The target was the cytotoxic translational repressor of a bacterial toxin-antitoxin stability system.

Target sequence: MNEIQWTPKARKSLAKINQLDVRTKVFNAVTELQHWPQCHLDIIRLQGRSDYRLRVGNYRVIFEIDTQGNPIIITINQVEKRDERTY

Starting minibinder sequence: MKKLSKKEIKIIKEAVKELFPGMGKGVLAERVIEYIEVAYNAAGGKFEIENVADPIEDLFEDYEKAGKISKKEYEKFAKELYKSIKKKYEEANQ

Predicted starting complex, target first:
């Protein structure tokens, strides 16, 4: 199983989700990355970067995958609500 | 997500009540519990008292950013609460 590492920034963002059921859904979806690539998750690759985006309802999780070791390390860098705009 | 044990929750509530009796009719204690639970789950669901300090600092930093406390209060309150929780936890496990 892959190792999930939460950055302080991502952990704080998760804690700020007030609705417990929403917070739990985001956390559980991230936990399923332990089985990546054998997981049924809404994941896309960020263009021009090594980063990935996991969609969970109105949230997205930005993460990196380091496949050079054993276990594979998945680093959770950001949790953000999708309607926050930066164009 | 895994919940903290009843023993851990009781320790946190007692520490908050002793140090901050006028703060929020238990709201502060509930926020502390939420931040610690997220950190606990992020660490793989293994409770280690040394890992409680960071979520406590995160919470008071957010209070300072929201203008609810000063920067000096943030530093003091985070240290005092962690020390109280750690002491109570160690006493409960002796």
């Amino acid at each position: 199983m892959n190792e999930i590492q939460w950055t302080p920034k991502a952990r704080k963002s998760l804690a700020k989700i007030n609705q417990l059921d929403v917070r739990t859904k985001v956390f559980n979806a991230v936990t399923e990355l332990q089985h990546w690539p054998q997981c049924h998750l809404d994941i896309i690759r960020l263009q021009g970067r090594s980063d990935y985006r996991l969609r969970v309802g109105n949230y997205r999780v930005i993460f990196e995958i380091d496949t050079q070791g054993n276990p594979i390390i998945i680093t959770i860098n950001q949790v953000e609500k999708r309607d926050e705009r930066t164009y | 997500m895994k919940k903290l044990s009843k023993k851990e929750i009781k320790i946190i509530k007692e520490a908050v009540k002793e140090l901050f009796p006028g703060m929020g009719k238990g709201v502060l204690a509930e926020r502390v519990i939420e931040y610690i639970e997220v950190a606990y789950n992020a660490a793989g669901g293994k409770f280690e008292i040394e890992n409680v300090a960071d979520p406590i600092e995160d919470l008071f930093e957010d209070y300072e950013k929201a203008g609810k406390i000063s920067k000096k209060e943030y530093e003091k309150f985070a240290k005092e609460l962690y020390k109280s929780i750690k002491k109570k936890y160690e006493e409960a496990n002796q």

All structures and changes in binding described here were computed, and none was tested by experiment.

Round 1 made M1K and K3V in the binder's N-terminal loop, and predicted binding was weaker. M1 had rested against target R23, T24 and F27, while K3 had only grazed target L20. The variant could not be placed reliably on the target. A lysine probably suited the aromatic F27 and positive R23 less well than methionine, though K3V may have contributed. The starting design remained the template for further mutations.

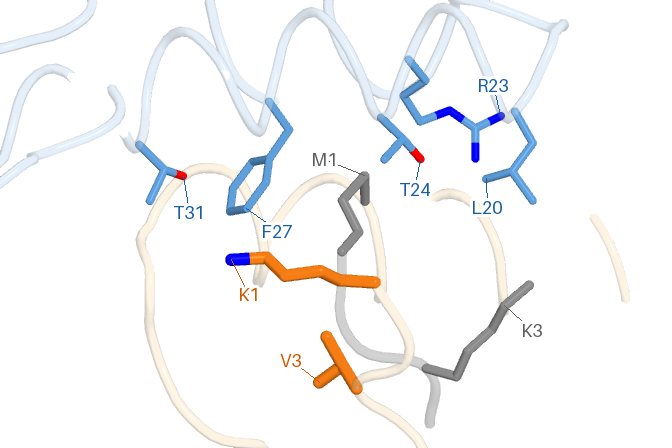
M1K and K3V are laid onto the earlier design's pose, with old side chains in gray, new ones in orange and target L20, R23, T24, F27 and T31 in blue. These views use one predicted model apiece and draw its polar contacts as dashes; the text counts only contacts that most of the models share.

In round 2, E34L in helix 2 and P55D in helix 3 were together predicted to boost binding. E34 had scarcely reached target R23, whereas L34 lay against both R23 and A15. D55 turned proline's marginal contact with target R11 into a salt bridge. Arginine offers both a hydrocarbon stem for packing and a charged tip for pairing, so either mutation could have helped. Both entered the template.

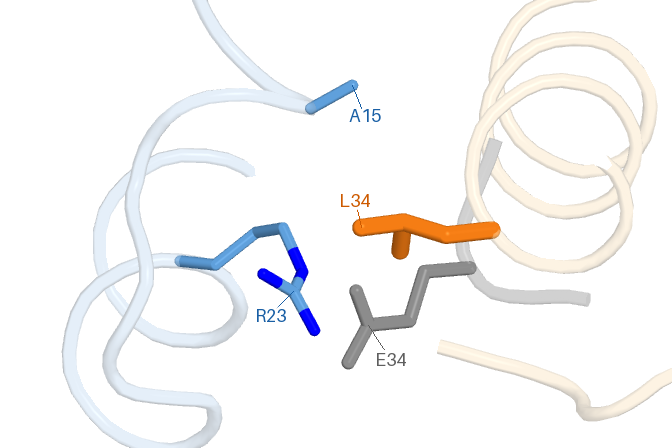
E34L is shown beside target A15 and R23.

Round 3 tried N41D in helix 2, which made predicted binding much weaker. N41 had packed against target F27, and the variant had no dependable binding mode. Aspartate is nearly the same shape as asparagine, so the likely problem was a negative charge, partly cut off from water, beside an aromatic ring.

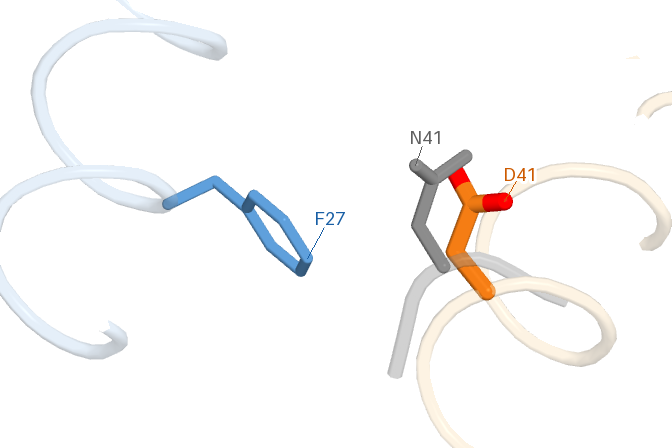
N41D is shown next to target F27.

A39L, also in helix 2, was predicted to diminish binding sharply in round 4. A39 had only brushed target R11, yet with leucine no convincing complex emerged. A light contact need not mean spare room, and the larger side chain may have crowded the target or the binder's own helices.

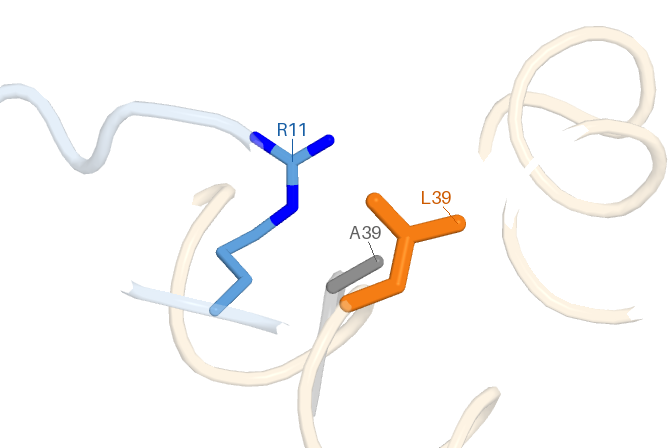
A39L appears with target R11.

Round 5 combined G22N in a loop with K76E in helix 4 and left predicted binding essentially unchanged. Neither position had a stable contact with the target before or after, which fitted the outcome. Neither mutation was kept.

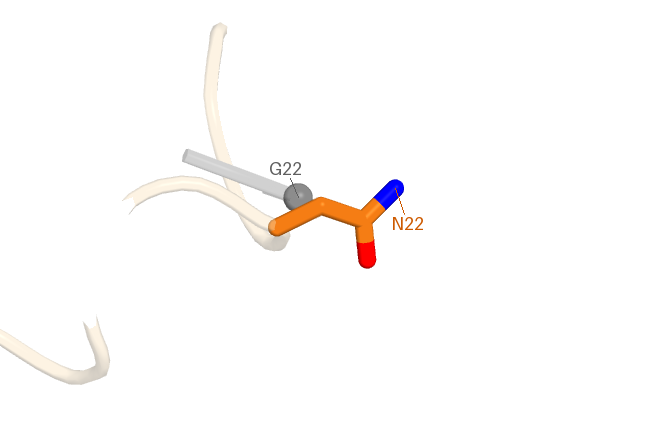
G22N is shown with no target residue near enough to draw.

Predicted binding was weaker in round 6, which paired V38I in helix 2 with D55L. V38 had nestled against target R11, L14 and A15; isoleucine kept those neighbors and also reached R23. L55 touched target K12 but gave up the salt bridge to R11. Elsewhere, binder M1 lost target R23 and T24, and binder E61 lost its salt bridge to target K12. The missing charge, a shift caused by the bulkier isoleucine, or both could have been responsible.

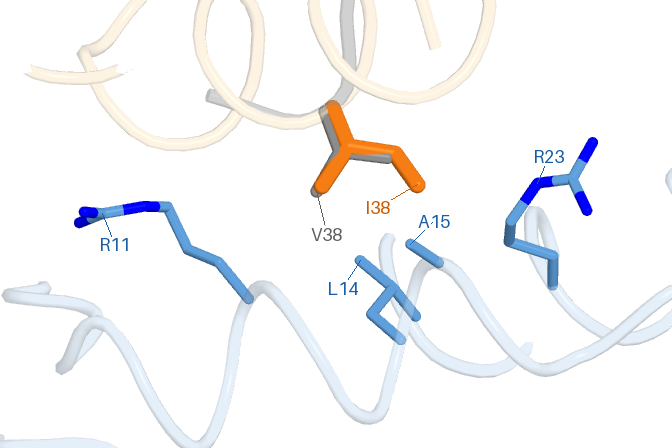
V38I is shown among target R11, L14, A15 and R23.

Round 7 introduced N41E, and predicted binding was far weaker. The template's asparagine had sat against target F27, but the variant could not be positioned with confidence. Glutamate's longer reach thus fared like aspartate, strengthening the inference that this spot disfavored a negative charge.

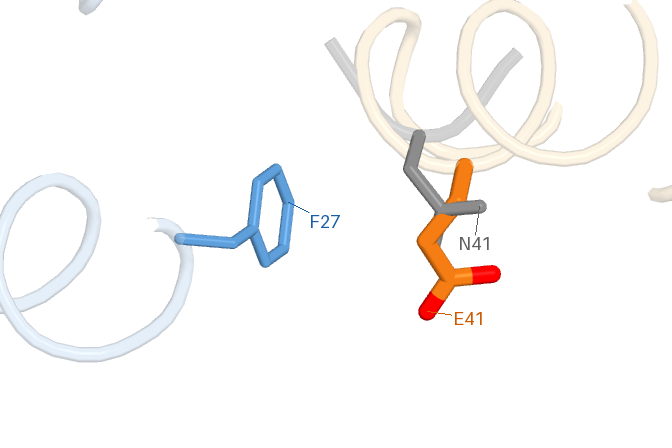
N41E is laid onto the earlier design's pose beside target F27.

Round 8 brought E14K in helix 1 and D54E in helix 3, and predicted binding was stronger. Binder position 14 made no lasting target contact in either form. D54 had made none either, but the longer glutamate reached target P8. That packing offered a plausible explanation, although an indirect effect of the charge reversal at position 14 could not be excluded. The template took both mutations.

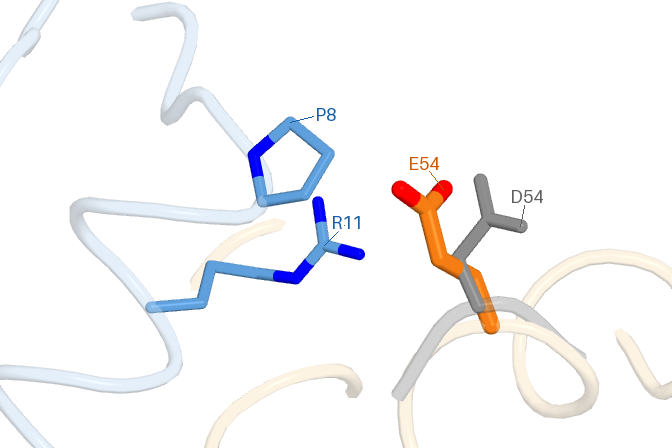
D54E appears near target P8 and R11.

In round 9, N41I together with D58W in helix 3 was predicted to diminish binding greatly. In the template, N41 touched target F27 and D58 touched target K12. The variant gave no trustworthy structure of the complex. Either the branched isoleucine or the large tryptophan might have fitted poorly, and their effects could not be separated.

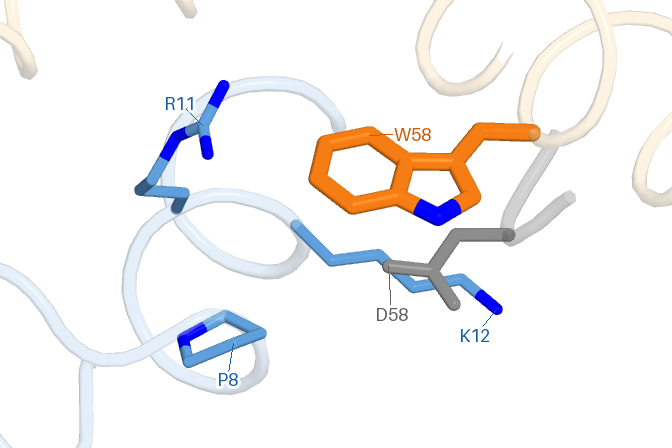
D58W is shown with target P8, R11 and K12.

A39G gave weaker predicted binding in round 10. Glycine skimmed target R11 much as alanine had, but contacts along binder helix 3 rearranged. E54 left target P8, and target R11 paired with binder E54 and D58 in place of D55. Binder K65 also came near the like charge of target K12. Glycine tends to loosen helices, so alanine may have steadied helix 2 while avoiding leucine's bulk.

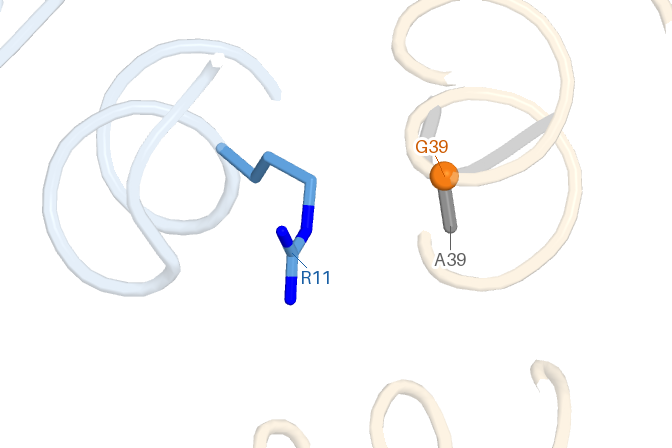
A39G is shown beside target R11.

Round 11 made the single mutation D58L, and predicted binding became much stronger. D58 had formed a salt bridge with target R11 in the starting design, but in the current template it only leaned on target K12. Leucine packed against both P8 and K12 and made a backbone hydrogen bond to K12, while binder Y35 also gained contact with that lysine. A nonpolar side chain probably matched the proline ring and lysine stem better than an unpaired carboxylate did. D58L joined the template.

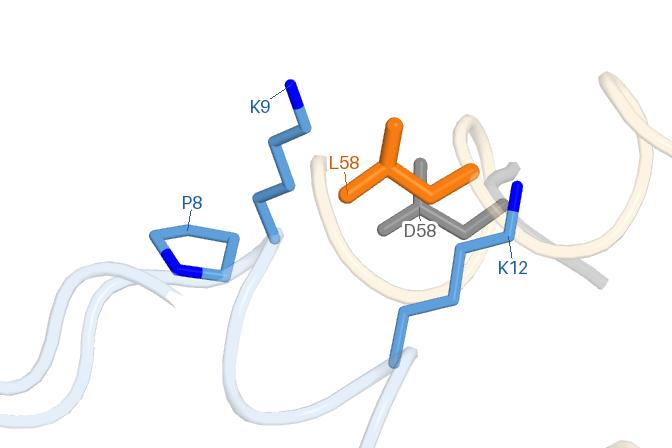
D58L appears with target P8, K9 and K12.

With L34V in round 12, predicted binding stayed about level. The shorter valine kept leucine's contact with target A15 but no longer reached R23, suggesting that touching R23 from this position mattered little. The template retained L34.

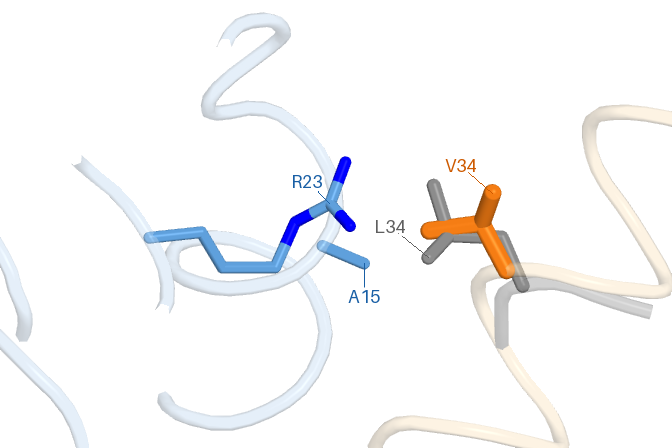
L34V is shown near target A15 and R23.

Round 13 changed neighboring residues in helix 2 with N41S and A42L, and predicted binding was far weaker. Serine kept only a trace of asparagine's contact with target F27. A42 had fitted against target W6 and R11, and leucine added L14 and F27, while binder M1 lost target R23. Leucine may have wedged the surfaces apart despite its added contacts, or serine may have left F27 poorly covered.

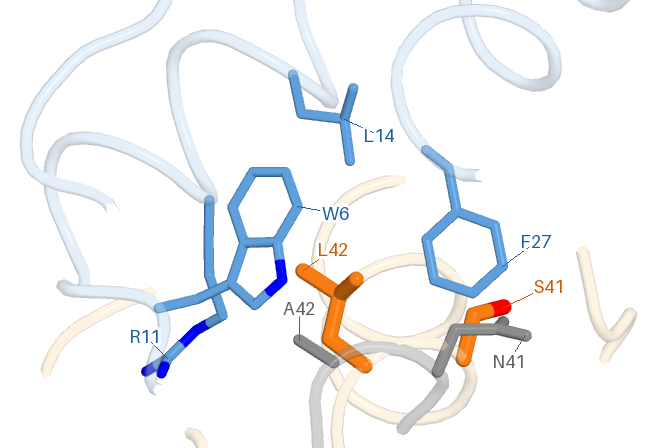
A42L and N41S are shown with target W6, R11, L14 and F27.

The loop mutation G22D made no appreciable difference to predicted binding in round 14. Like glycine and asparagine at this position, aspartate found no consistent partner on the target, and it was not carried forward.

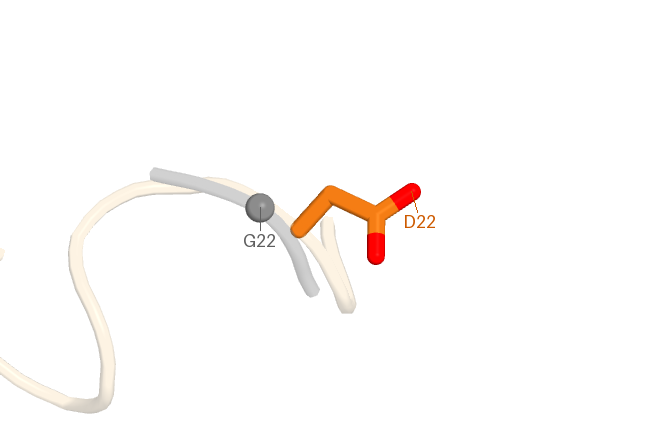
G22D appears without target residues, as none is close enough to draw.

V38S and D55P, combined in round 15, were predicted to diminish binding severely. They removed the valine that met target R11, L14 and A15 and the aspartate that paired with R11, and no reliable bound arrangement was found. A small polar serine probably suited that nonpolar patch poorly, and proline could not form a salt bridge, so both may have contributed.

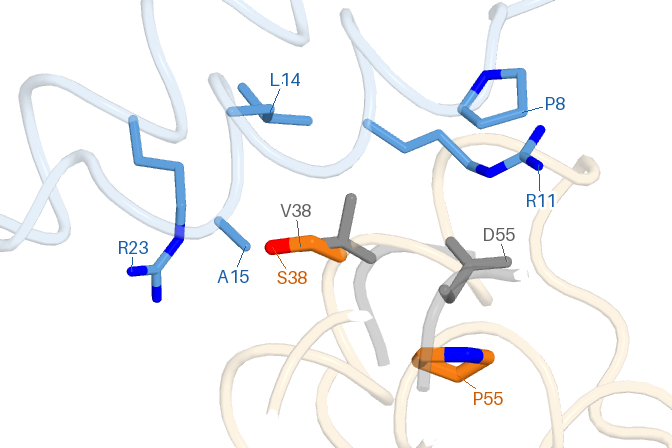
V38S and D55P are shown with target P8, R11, L14, A15 and R23.

Round 16 tested V38A alone, and predicted binding was weaker. Alanine still touched target A15 but fell short of R11 and L14, and binder L34 lost its contacts with target A15 and R23. Valine's branched side chain therefore appeared both to fill its own site and to support the packing one helical turn away.

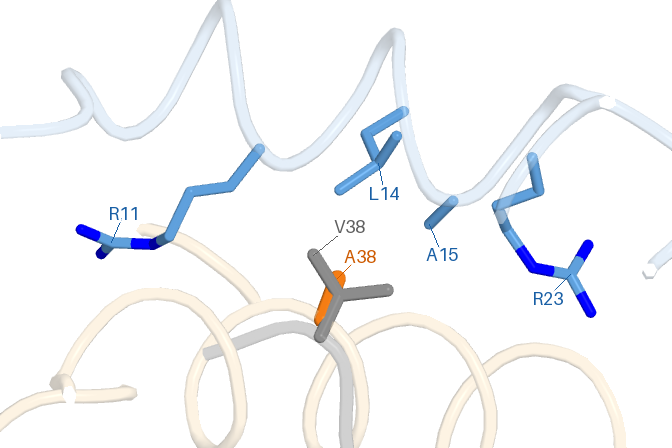
V38A appears among target R11, L14, A15 and R23.

In round 17, V38I with D55P was predicted to diminish binding. Isoleucine kept valine's contacts with target R11, L14 and A15, while P55 had no regular partner, and binder E54 took over the salt bridge to R11. Binder M1 lost target R23 and T24. Around target K12, binder Y35 lost contact, D62 gained packing and the positive K65 drew close. M1 had slipped the same way in round 6, hinting that isoleucine shifted the fit, but both variants also lacked D55.

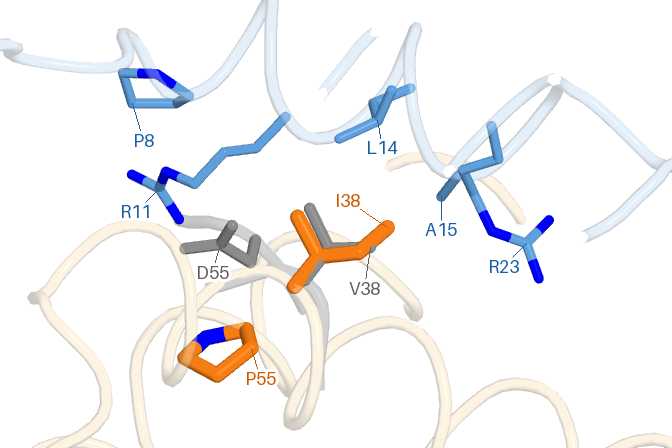
V38I and D55P are shown beside target P8, R11, L14, A15 and R23.

Round 18 introduced the aromatic residues of M1W and N41F, and predicted binding was much weaker. Tryptophan kept methionine's contacts with target R23 and F27, lost T24 and added L14 and L20. F41 met target F27 as asparagine had. Binder A39 settled against target R11, while binder L34 lost target R23. These contacts did not readily explain so large a drop, although crowding near F27 was possible.

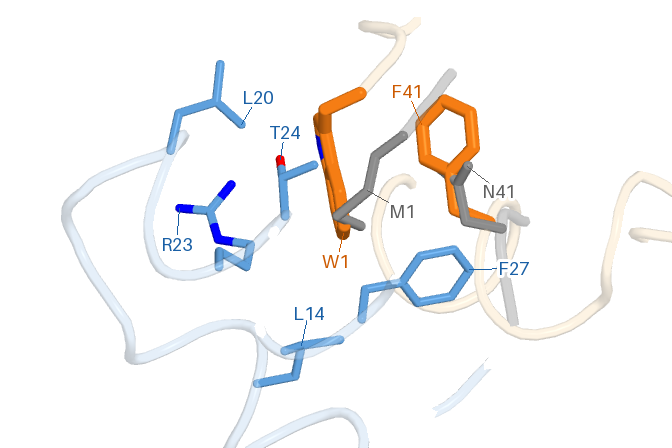
M1W and N41F appear with target L14, L20, R23, T24 and F27.

The best design overall was the template from round 11, carrying E14K, E34L, D54E, P55D and D58L. Its predicted binding was much stronger than that of the starting design, and its interface was modeled with confidence.

Final sequence: MKKLSKKEIKIIKKAVKELFPGMGKGVLAERVILYIEVAYNAAGGKFEIENVAEDIELLFEDYEKAGKISKKEYEKFAKELYKSIKKKYEEANQ

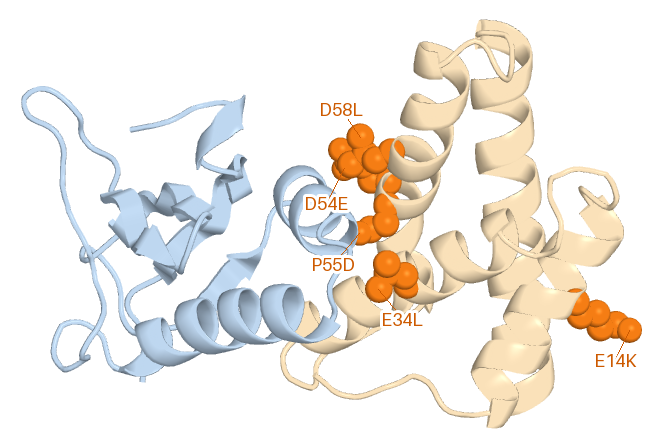
The final complex shows the target in pale blue and the binder in pale orange, with side chains that differ from the start as orange spheres.

The predictions favored a binder with closely fitting, modestly sized side chains on helix 2. Valine at position 38 suited target R11, L14 and A15, and either leucine or valine at 34 served against target A15, alongside binder Y35. Alanine at 39 outperformed both a larger and a smaller residue. Around target F27 and W6, the favored set was binder M1, N41 and A42, although M1 and A42 were only ever changed along with another residue.

On helix 3, the clearest preference was for leucine at position 58, covering target P8 and K12. Acidic binder residues surrounded it in the best model: E54 lay against target P8, D55 paired with target R11, E61 with target K12, and D62 with target K12 and K16. The predictions argued against a negative charge at 41, a smaller side chain at 38, and leucine or glycine at 39. Less directly, paired mutations warned against removing the acid at 55 or adding bulk near target F27.